How does an antibody hold on to a surface that is greasy and charged at once? Our site is a largely helical face of the SUI1 domain of translation machinery-associated protein 22 from Aspergillus clavatus. Leucines, valines and a tryptophan lie among glutamates and lysines, and covering the first group risks taking water away from the second.

Here is the target: VQIKRVERNKRKHVTVITGLEVHGLENKKVAKELGKKFATGSSVTKSPAGVEEITVQGDVSEDVQEWLLEVY

And here is the starting antibody Fv: VH: QVQLVQSGSEVKKPGASVKVSCKASGYDFKYYSISWVRQAPGQGLEWMGWIWSLFDLQKYGNNLQGRVTVTTDTSTATAYMEVRSLTSDDTAVYYCARGGGFGGGGGLAVWGQGTLVTVSS VL: DVVMTQSPLSLPVTLGQPASISCRSSQSLVASFGNNYLNWFQQRPGQSPRRLIYKASNRDSGVPDRFSGSGSGTTFTLKISRVEAEDVGIYYCMQNLQGPPTFGQGTKVEIK

Predicted structure:
């Protein structure tokens, strides 16, 4: 599982999550629950390499790690 | 008030199965995992498995995966753990404990009272 | 699995004196954002375990301030600054960085 903070422009960040499906999680469902938890936009997209990614608006990378810690 | 209340003690013969319940209250059940931990008499703690109903996901310890099944009933906020093909080595107190959530560090902050399972011939 | 090793396994103490319990992990418990996912539990005789410390040094709500945790990476310590009679029991460390969660063997604290 990779959880990255990505700077979009001037102080704006998104949190990008990959690799959850190898642990039995469905990305669409996780994205929905993250959007609820953080009251922000959250969606599933594909990287240029064709890998599904969850993108959550904002810098919530540590909070996401703690929530999903026991999954892996 | 977060609380986990387990079913009562049991005496079983070798080869039987046991199913322990763990009723949760005081929080939104589906958003937290439930872990099962056992303790043989005079011994340490052994993590057995874990279930998270929000994601329909369960995982098991390496030694027990073939004999242990964990389940939930979200409508009653209850987790269950079943151990099949019991032997005397399975005599232990079995605990449920709530897993991680945001800010909690993922680490078993709330425990049930324990359920003694005695396996004797 | 990450192996957790506690020392000592038996710790007789005098009331009012400090006590110190060590825990060592076979792998680093530092996550990518700097937290150490090491927990300490107390199990009083006949009771369920109770979490005292999470993320190496954070006391849970309701835990007396005589308990403190420290350490980073692979080596961690639980200290009781002044042991009280109610502190008798078995203390366990547990890592929850890598699945499955694993416990140390326990340290039995008793009043001598």
């Amino acid at each position: 599982v990779q959880i990255k903070r990505v700077e979009r422009n001037k102080r704006k960040h998104v949190t990008v999550i990959t690799g959850l499906e190898v642990h039995g999680l469905e990305n669409k469902k996780v994205a929905k629950e993250l959007g609820k938890k953080f009251a922000t936009g959250s969606s599933v997209t594909k990287s240029p390499a064709g890998v599904e990614e969850i993108t959550v608006q904002g810098d919530v990378s540590e909070d996401v790690q703690e929530w999903l810690l026991e999954v892996y | 008030q977060v609380q986990l209340v387990q079913s009562g003690s049991e005496v079983k013969k070798p080869g039987a199965s046991v199913k322990v319940s763990c009723k949760a209250s005081g929080y939104d059940f589906k958003y937290y995992s439930i872990s099962w931990v056992r303790q043989a008499p005079g011994q340490g703690l052994e993590w057995m498995g874990w279930i998270w109903s929000l994601f329909d996901l369960q995982k098991y310890g390496n030694n027990l995966q073939g004999r242990v099944t964990v389940t939930t009933d979200t409508s009653t906020a209850t987790a269950y753990m079943e151990v099949r093909s019991l032997t005397s080595d399975d005599t232990a107190v079995y605990y449920c404990a709530r897993g991680g959530g945001f800010g909690g560090g993922g680490g078993l902050a709330v425990w049930g009272q324990g359920t003694l399972v005695t396996v004797s011939s | 699995d990450v192996v957790m090793t506690q020392s000592p396994l038996s710790l007789p103490v005098t009331l009012g004196q400090p006590a110190s319990i060590s825990c060592r992990s076979s792998q680093s418990l530092v996550a990518s954002f700097g937290n150490n996912y090491l927990n300490w539990f107390q199990q009083r005789p006949g009771q369920s375990p109770r979490r005292l410390i999470y993320k190496a040094s954070n006391r849970d709500s309701g835990v007396p301030d005589r308990f403190s945790g420290s350490g980073s990476g692979t080596t961690f310590t639980l200290k009781i600054s002044r042991v009280e009679a109610e502190d008798v029991g078995i203390y366990y460390c547990m890592q929850n960085l890598q699945g499955p969660p694993t416990f140390g063997q326990g340290t039995k604290v008793e009043i001598k």

All the structures we will see are models, so every effect on binding is a prediction, with no measurement behind it. Numbering runs sequentially along each chain. Antibody residues carry the label heavy-chain or light-chain, and unlabelled ones belong to the target. A script picks the changes, and we compare each mutant with the working design, the best one so far.

We begin with light-chain Gly99 to Val, in CDR-L3, where the glycine makes a backbone-to-backbone hydrogen bond with Tyr72. The calculation strongly disfavors this mutant. It yields no reliable bound structure, so we have no new contacts to inspect. Perhaps a branched side chain is hard to fit with the loop seated this way.

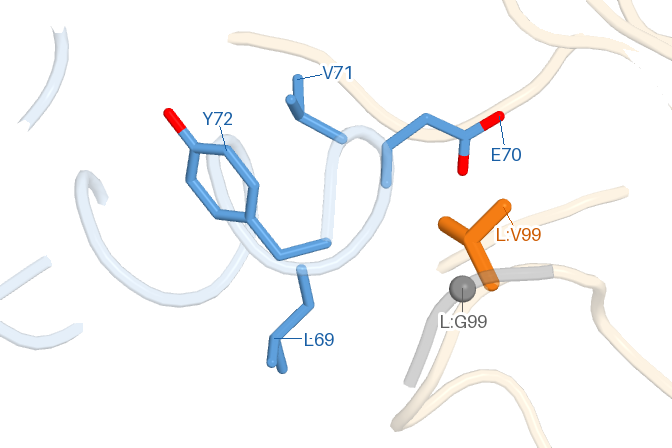
Light-chain Gly99 to Val near Leu69, Glu70, Val71 and Tyr72, with the old side chain in gray, the new one in orange and target residues in blue. Only one of the repeated predictions is pictured each time, with dashes for its possible hydrogen bonds; the text goes by what most predictions agree on, which may be fewer bonds.

Next is light-chain Lys55 to Tyr, in CDR-L2. The lysine lies against Glu66 and forms a salt bridge with it. The change is predicted to diminish binding sharply, and again the model cannot place the antibody with confidence. The simplest reading is that Glu66 needs a positive partner, which a neutral ring cannot supply.

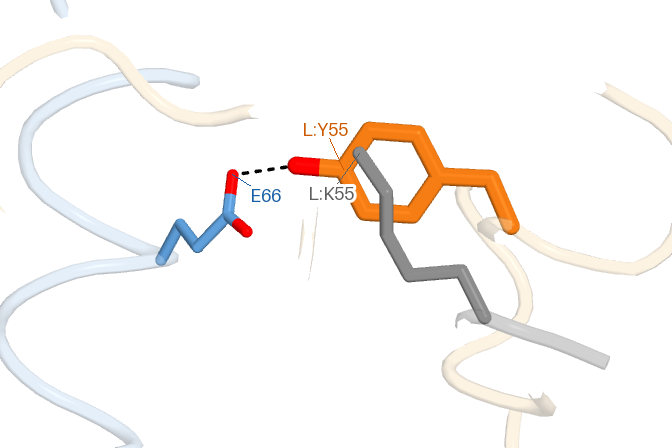
Light-chain Lys55 to Tyr, shown with Glu66.

Now take heavy-chain Ser33 to Arg, in CDR-H1, where the serine hydrogen-bonds to Glu70. We get a large predicted gain, and this becomes the working design. You might expect a salt bridge, but the arginine instead hydrogen-bonds to the backbone of Trp67 and Leu69. Carbonyls near the end of a helix often lack partners, and a long, positive hydrogen-bond donor probably suits them. Elsewhere, heavy-chain Phe55 gains contact with Glu33 and light-chain Pro101 with Glu70, while heavy-chain Lys59 loses its bond to the Val71 backbone.

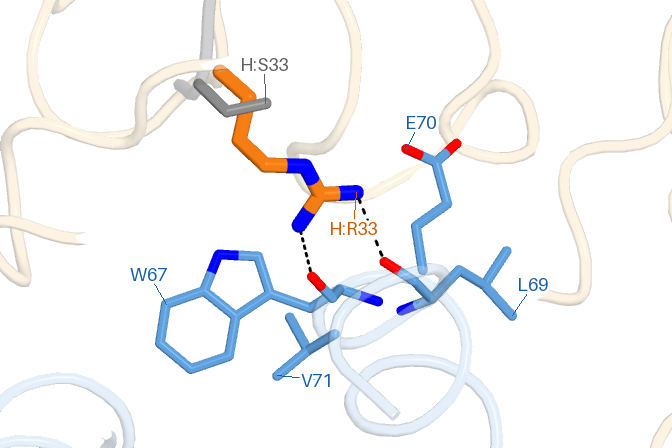
Heavy-chain Ser33 to Arg, with Trp67, Leu69, Glu70 and Val71.

In CDR-L1, consider light-chain Phe33 to Ile. The ring rests on Ile3, Arg5, Ser61, Glu62 and Gln65. The mutant ranks about level with the working design, so the phenylalanine stays. Isoleucine keeps those neighbors except Arg5 and adds a backbone hydrogen bond to Gln65, while light-chain Lys55 picks up a salt bridge with Glu62. Apparently a hydrophobic side chain can serve here without being aromatic.

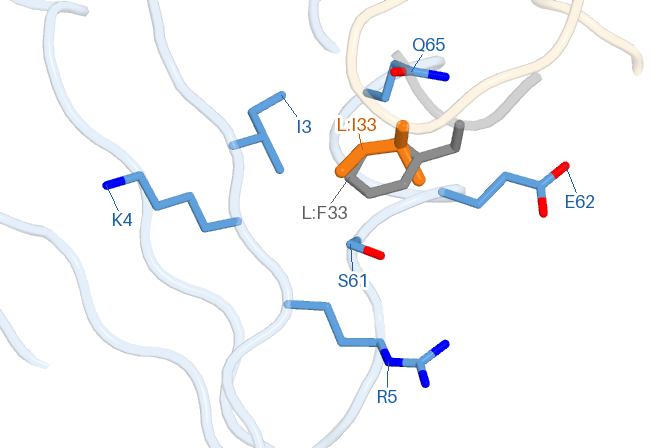
Light-chain Phe33 to Ile among Ile3, Lys4, Arg5, Ser61, Glu62 and Gln65.

Over in CDR-H2 we have heavy-chain Phe55 to Glu. This ring sits against Leu25, Lys29, Val30, Glu33 and Trp67. The substitution is computed to be highly unfavorable, and no trustworthy complex emerges. It would put a carboxylate on a largely nonpolar patch, next to another carboxylate, and the nearby Lys29 is presumably too little compensation.

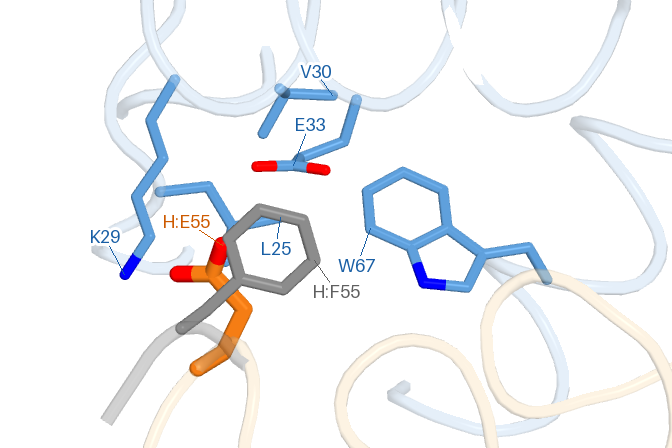
Heavy-chain Phe55 to Glu, with Leu25, Lys29, Val30, Glu33 and Trp67.

What about heavy-chain Gly105 to Arg, in CDR-H3? The glycine's backbone hydrogen-bonds to Glu66. Predicted binding is essentially unchanged, and we keep the glycine. The arginine finds no lasting contact with the target, though hydrogen bonds around Glu70 rearrange. Adding positive charge near an acidic surface seems to offer little when that charge has no partner.

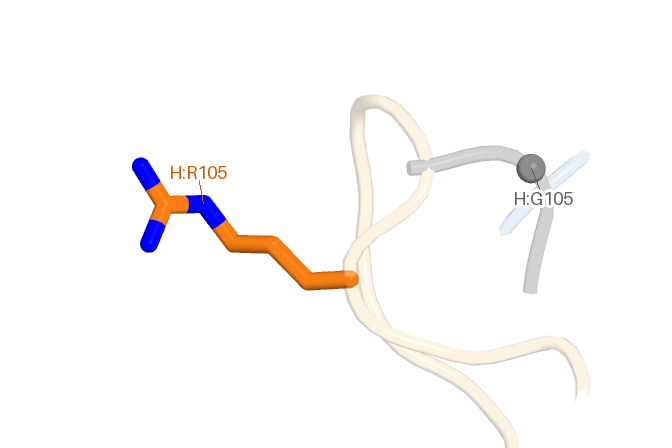
Heavy-chain Gly105 to Arg, with the old antibody laid onto the new pose and no target residue close enough to draw.

We return to light-chain Lys55 to Tyr, now with heavy-chain Arg33 present. As before, the lysine touches Glu66 and pairs with its charge. The mutant ranks far lower, and this time there is a structure to read. Tyrosine only grazes Glu66, the hydrogen bonds to Glu66 from heavy-chain Gly105 and light-chain Tyr37 disappear, and so does the one from light-chain Asn35 to Glu62. The salt bridge may therefore anchor a whole polar network.

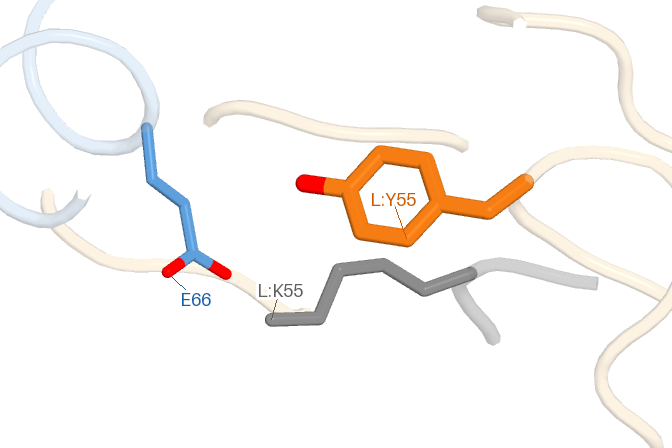
Light-chain Lys55 to Tyr beside Glu66, in the design carrying heavy-chain Arg33.

Back in CDR-H2, we try heavy-chain Leu57 to Trp, where the leucine covers Gly24 and Leu25. The result is a predicted loss, so leucine remains. The tryptophan does make plenty of contact, hydrogen-bonding to the His23 backbone and touching His23, Leu25, Leu68 and Val71. But heavy-chain Trp52 gives up Leu68 and Val71, and heavy-chain Trp50 no longer packs against Glu70. The bigger ring seems to take its surface at its neighbors' expense.

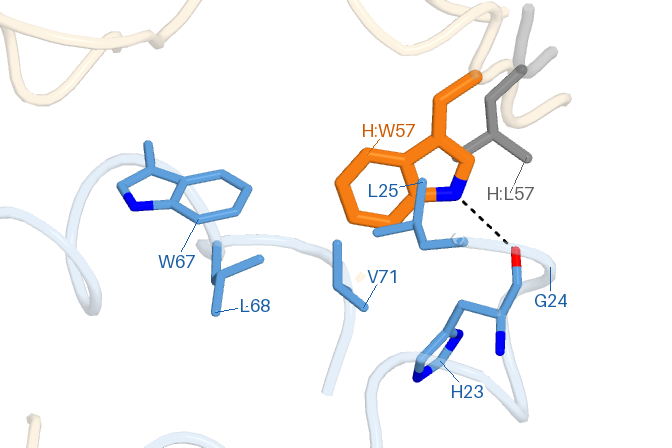
Heavy-chain Leu57 to Trp, with His23, Gly24, Leu25, Trp67, Leu68 and Val71.

In the same loop comes heavy-chain Trp52 to Leu. The indole spans Trp67, Leu68 and Val71. This change is heavily disfavored by the calculation. Leucine reaches only Trp67, and a new salt bridge from heavy-chain Arg33 to Glu70 does not make up the difference. This patch likely needs the breadth of a large ring.

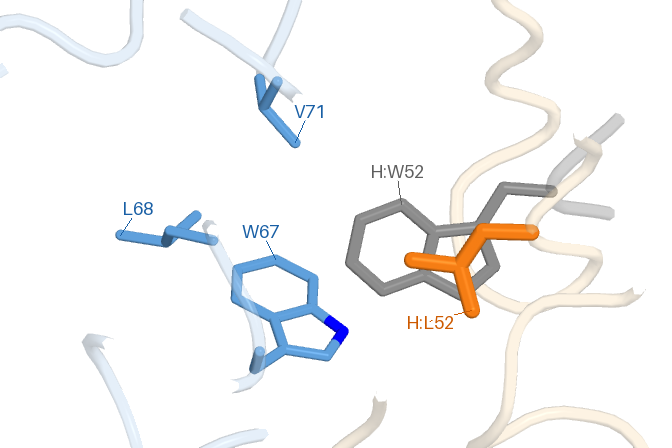
Heavy-chain Trp52 to Leu, facing Trp67, Leu68 and Val71.

We also revisit light-chain Gly99 to Val. In the present working design, the glycine makes only glancing contact with Glu70 and Tyr72. Here the change is predicted to boost binding, and we carry it forward. Valine nestles against both residues, and light-chain Asn96 gains a hydrogen bond to Glu70. Heavy-chain Trp50 shifts its bond to the Glu70 backbone, and heavy-chain Lys59 regains the Val71 backbone. The only sequence difference from our earlier attempt is heavy-chain Arg33, which may reseat the target enough to leave a gap for valine to fill.

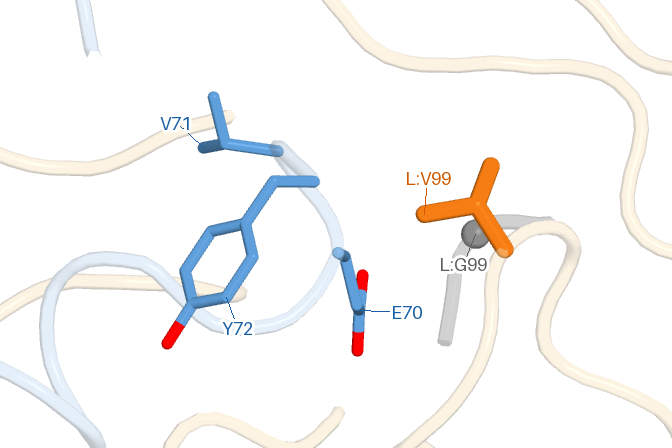
Light-chain Gly99 to Val, with Glu70, Val71 and Tyr72.

Our next change is light-chain Ser32 to Asn, in CDR-L1, where the serine hydrogen-bonds to Gln65. The computed effect is about neutral, and the serine is retained. Asparagine hardly reaches Gln65, which suggests that the original hydrogen bond contributes little.

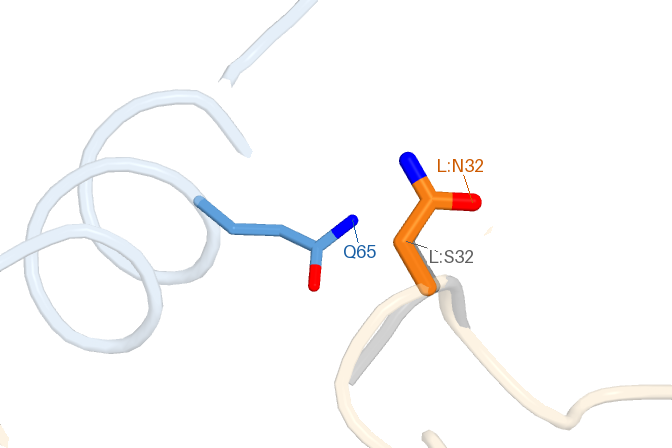
Light-chain Ser32 to Asn beside Gln65.

Then we have heavy-chain Trp50 to Lys, in CDR-H2. The tryptophan hydrogen-bonds to the Glu70 backbone and lies across Glu70 and Val71. The calculation gives a large predicted loss. Lysine preserves the contacts with Glu70 but misses Val71. In addition, heavy-chain Arg33 loses the Leu69 backbone, heavy-chain Lys59 loses the Val71 backbone, and heavy-chain Phe102 leaves Phe38. The rigid ring probably both covers Val71 and supports its neighbors, which a flexible chain would do poorly.

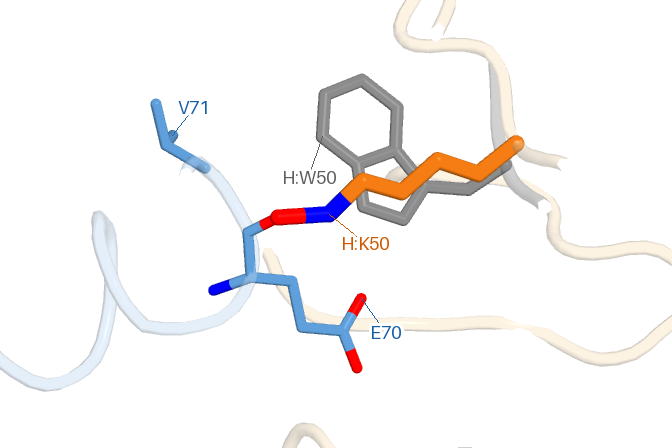
Heavy-chain Trp50 to Lys, with Glu70 and Val71.

Now look at light-chain Ala31 to Ser, in CDR-L1, where the alanine just brushes Gln65. This mutant ranks lower and is set aside. The serine does hydrogen-bond to Gln65, but heavy-chain Gly105 loses its bond to Glu66, light-chain Lys55 stops packing against Glu66, and heavy-chain Phe102 comes off Phe38. Those losses may outweigh the new bond, though the contacts do not tell us how so small a change causes them.

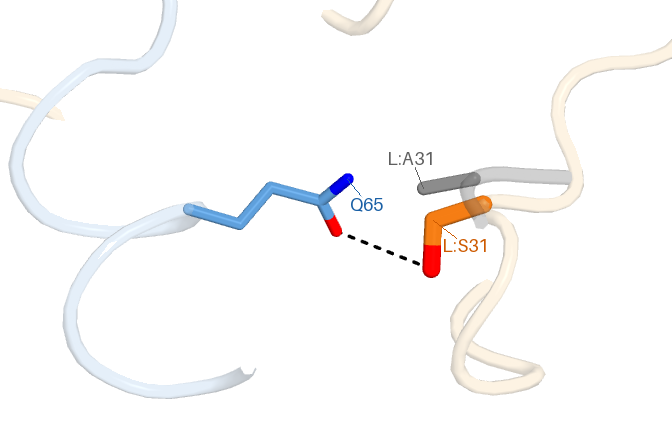
Light-chain Ala31 to Ser beside Gln65.

Further along that loop is light-chain Tyr37 to Gly. The tyrosine hydrogen-bonds to Glu66 and leans on both Glu66 and Leu69. Removing it is computed to be very unfavorable. Glycine keeps only a faint touch on Leu69, and despite some new contacts elsewhere, heavy-chain Trp52 loses Leu68 and light-chain Pro101 loses Glu70. We have probably opened a cavity, and perhaps loosened the loop too.

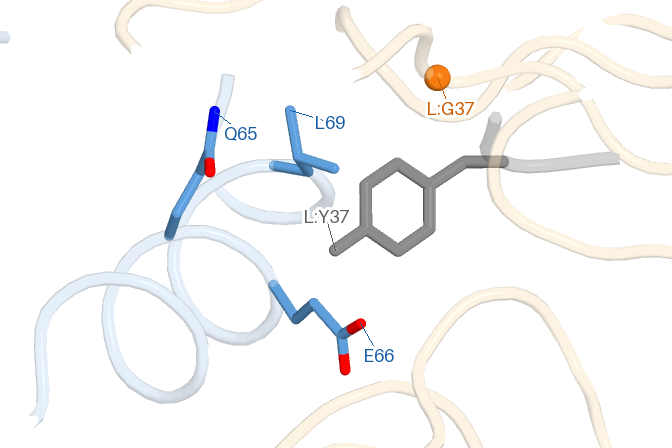
Light-chain Tyr37 to Gly, with Gln65, Glu66 and Leu69.

In CDR-L3 we try light-chain Met94 to Lys. The methionine has no consistent contact with the target. The calculation favors this mutant, which becomes the working design. Lysine forms a salt bridge with Glu70, while hydrogen bonds are lost from light-chain Asn96 to Glu70, heavy-chain Gly105 to Glu66, and heavy-chain Lys59 to the Val71 backbone. A charged partner for a carboxylate so surrounded by the antibody is plausibly worth that trade.

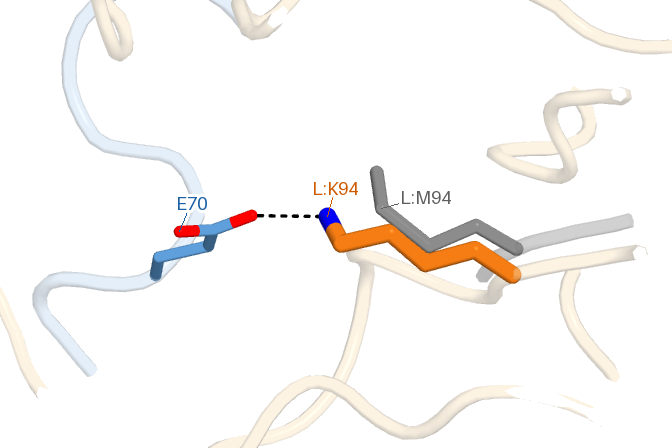
Light-chain Met94 to Lys, shown with Glu70.

That gives us the best design of the series, which combines heavy-chain Arg33 with light-chain Val99 and Lys94. It ranks far higher than the start, and its interface is predicted with confidence.

Here is its sequence: VH: QVQLVQSGSEVKKPGASVKVSCKASGYDFKYYRISWVRQAPGQGLEWMGWIWSLFDLQKYGNNLQGRVTVTTDTSTATAYMEVRSLTSDDTAVYYCARGGGFGGGGGLAVWGQGTLVTVSS VL: DVVMTQSPLSLPVTLGQPASISCRSSQSLVASFGNNYLNWFQQRPGQSPRRLIYKASNRDSGVPDRFSGSGSGTTFTLKISRVEAEDVGIYYCKQNLQVPPTFGQGTKVEIK

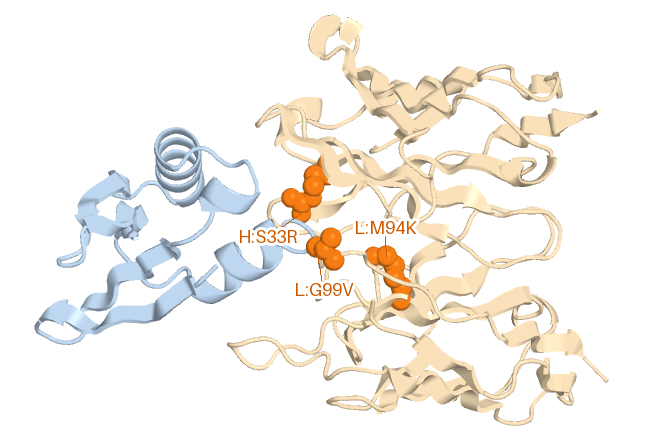
The final complex, with the target in pale blue, the antibody in pale orange and the side chains that differ from the start as orange spheres.

So what does this target want? On its nonpolar surface, the predictions favor large aromatic rings: heavy-chain Trp50 on Glu70 and Val71, heavy-chain Trp52 across Trp67, Leu68 and Val71, heavy-chain Phe55 on Leu25, Val30 and Trp67, and light-chain Tyr37 on Leu69. Beside them, medium-sized hydrophobic residues are preferred, with heavy-chain Leu57 on Leu25 and light-chain Val99 on Glu70 and Tyr72, the latter only once heavy-chain Arg33 is in place. On the polar surface, they favor positive side chains with definite partners: heavy-chain Arg33 at the backbone of Trp67 and Leu69, light-chain Lys55 at Glu66, and light-chain Lys94 at Glu70.

Light-chain positions 32 and 33 and heavy-chain position 105 tolerate the changes tried, with no predicted gain, and an extra hydrogen bond to Gln65 brings no computed reward. What the predictions advise against is shrinking the central rings or trading them for charges, crowding them with a bulkier neighbor, and leaving Glu66 without its positive partner.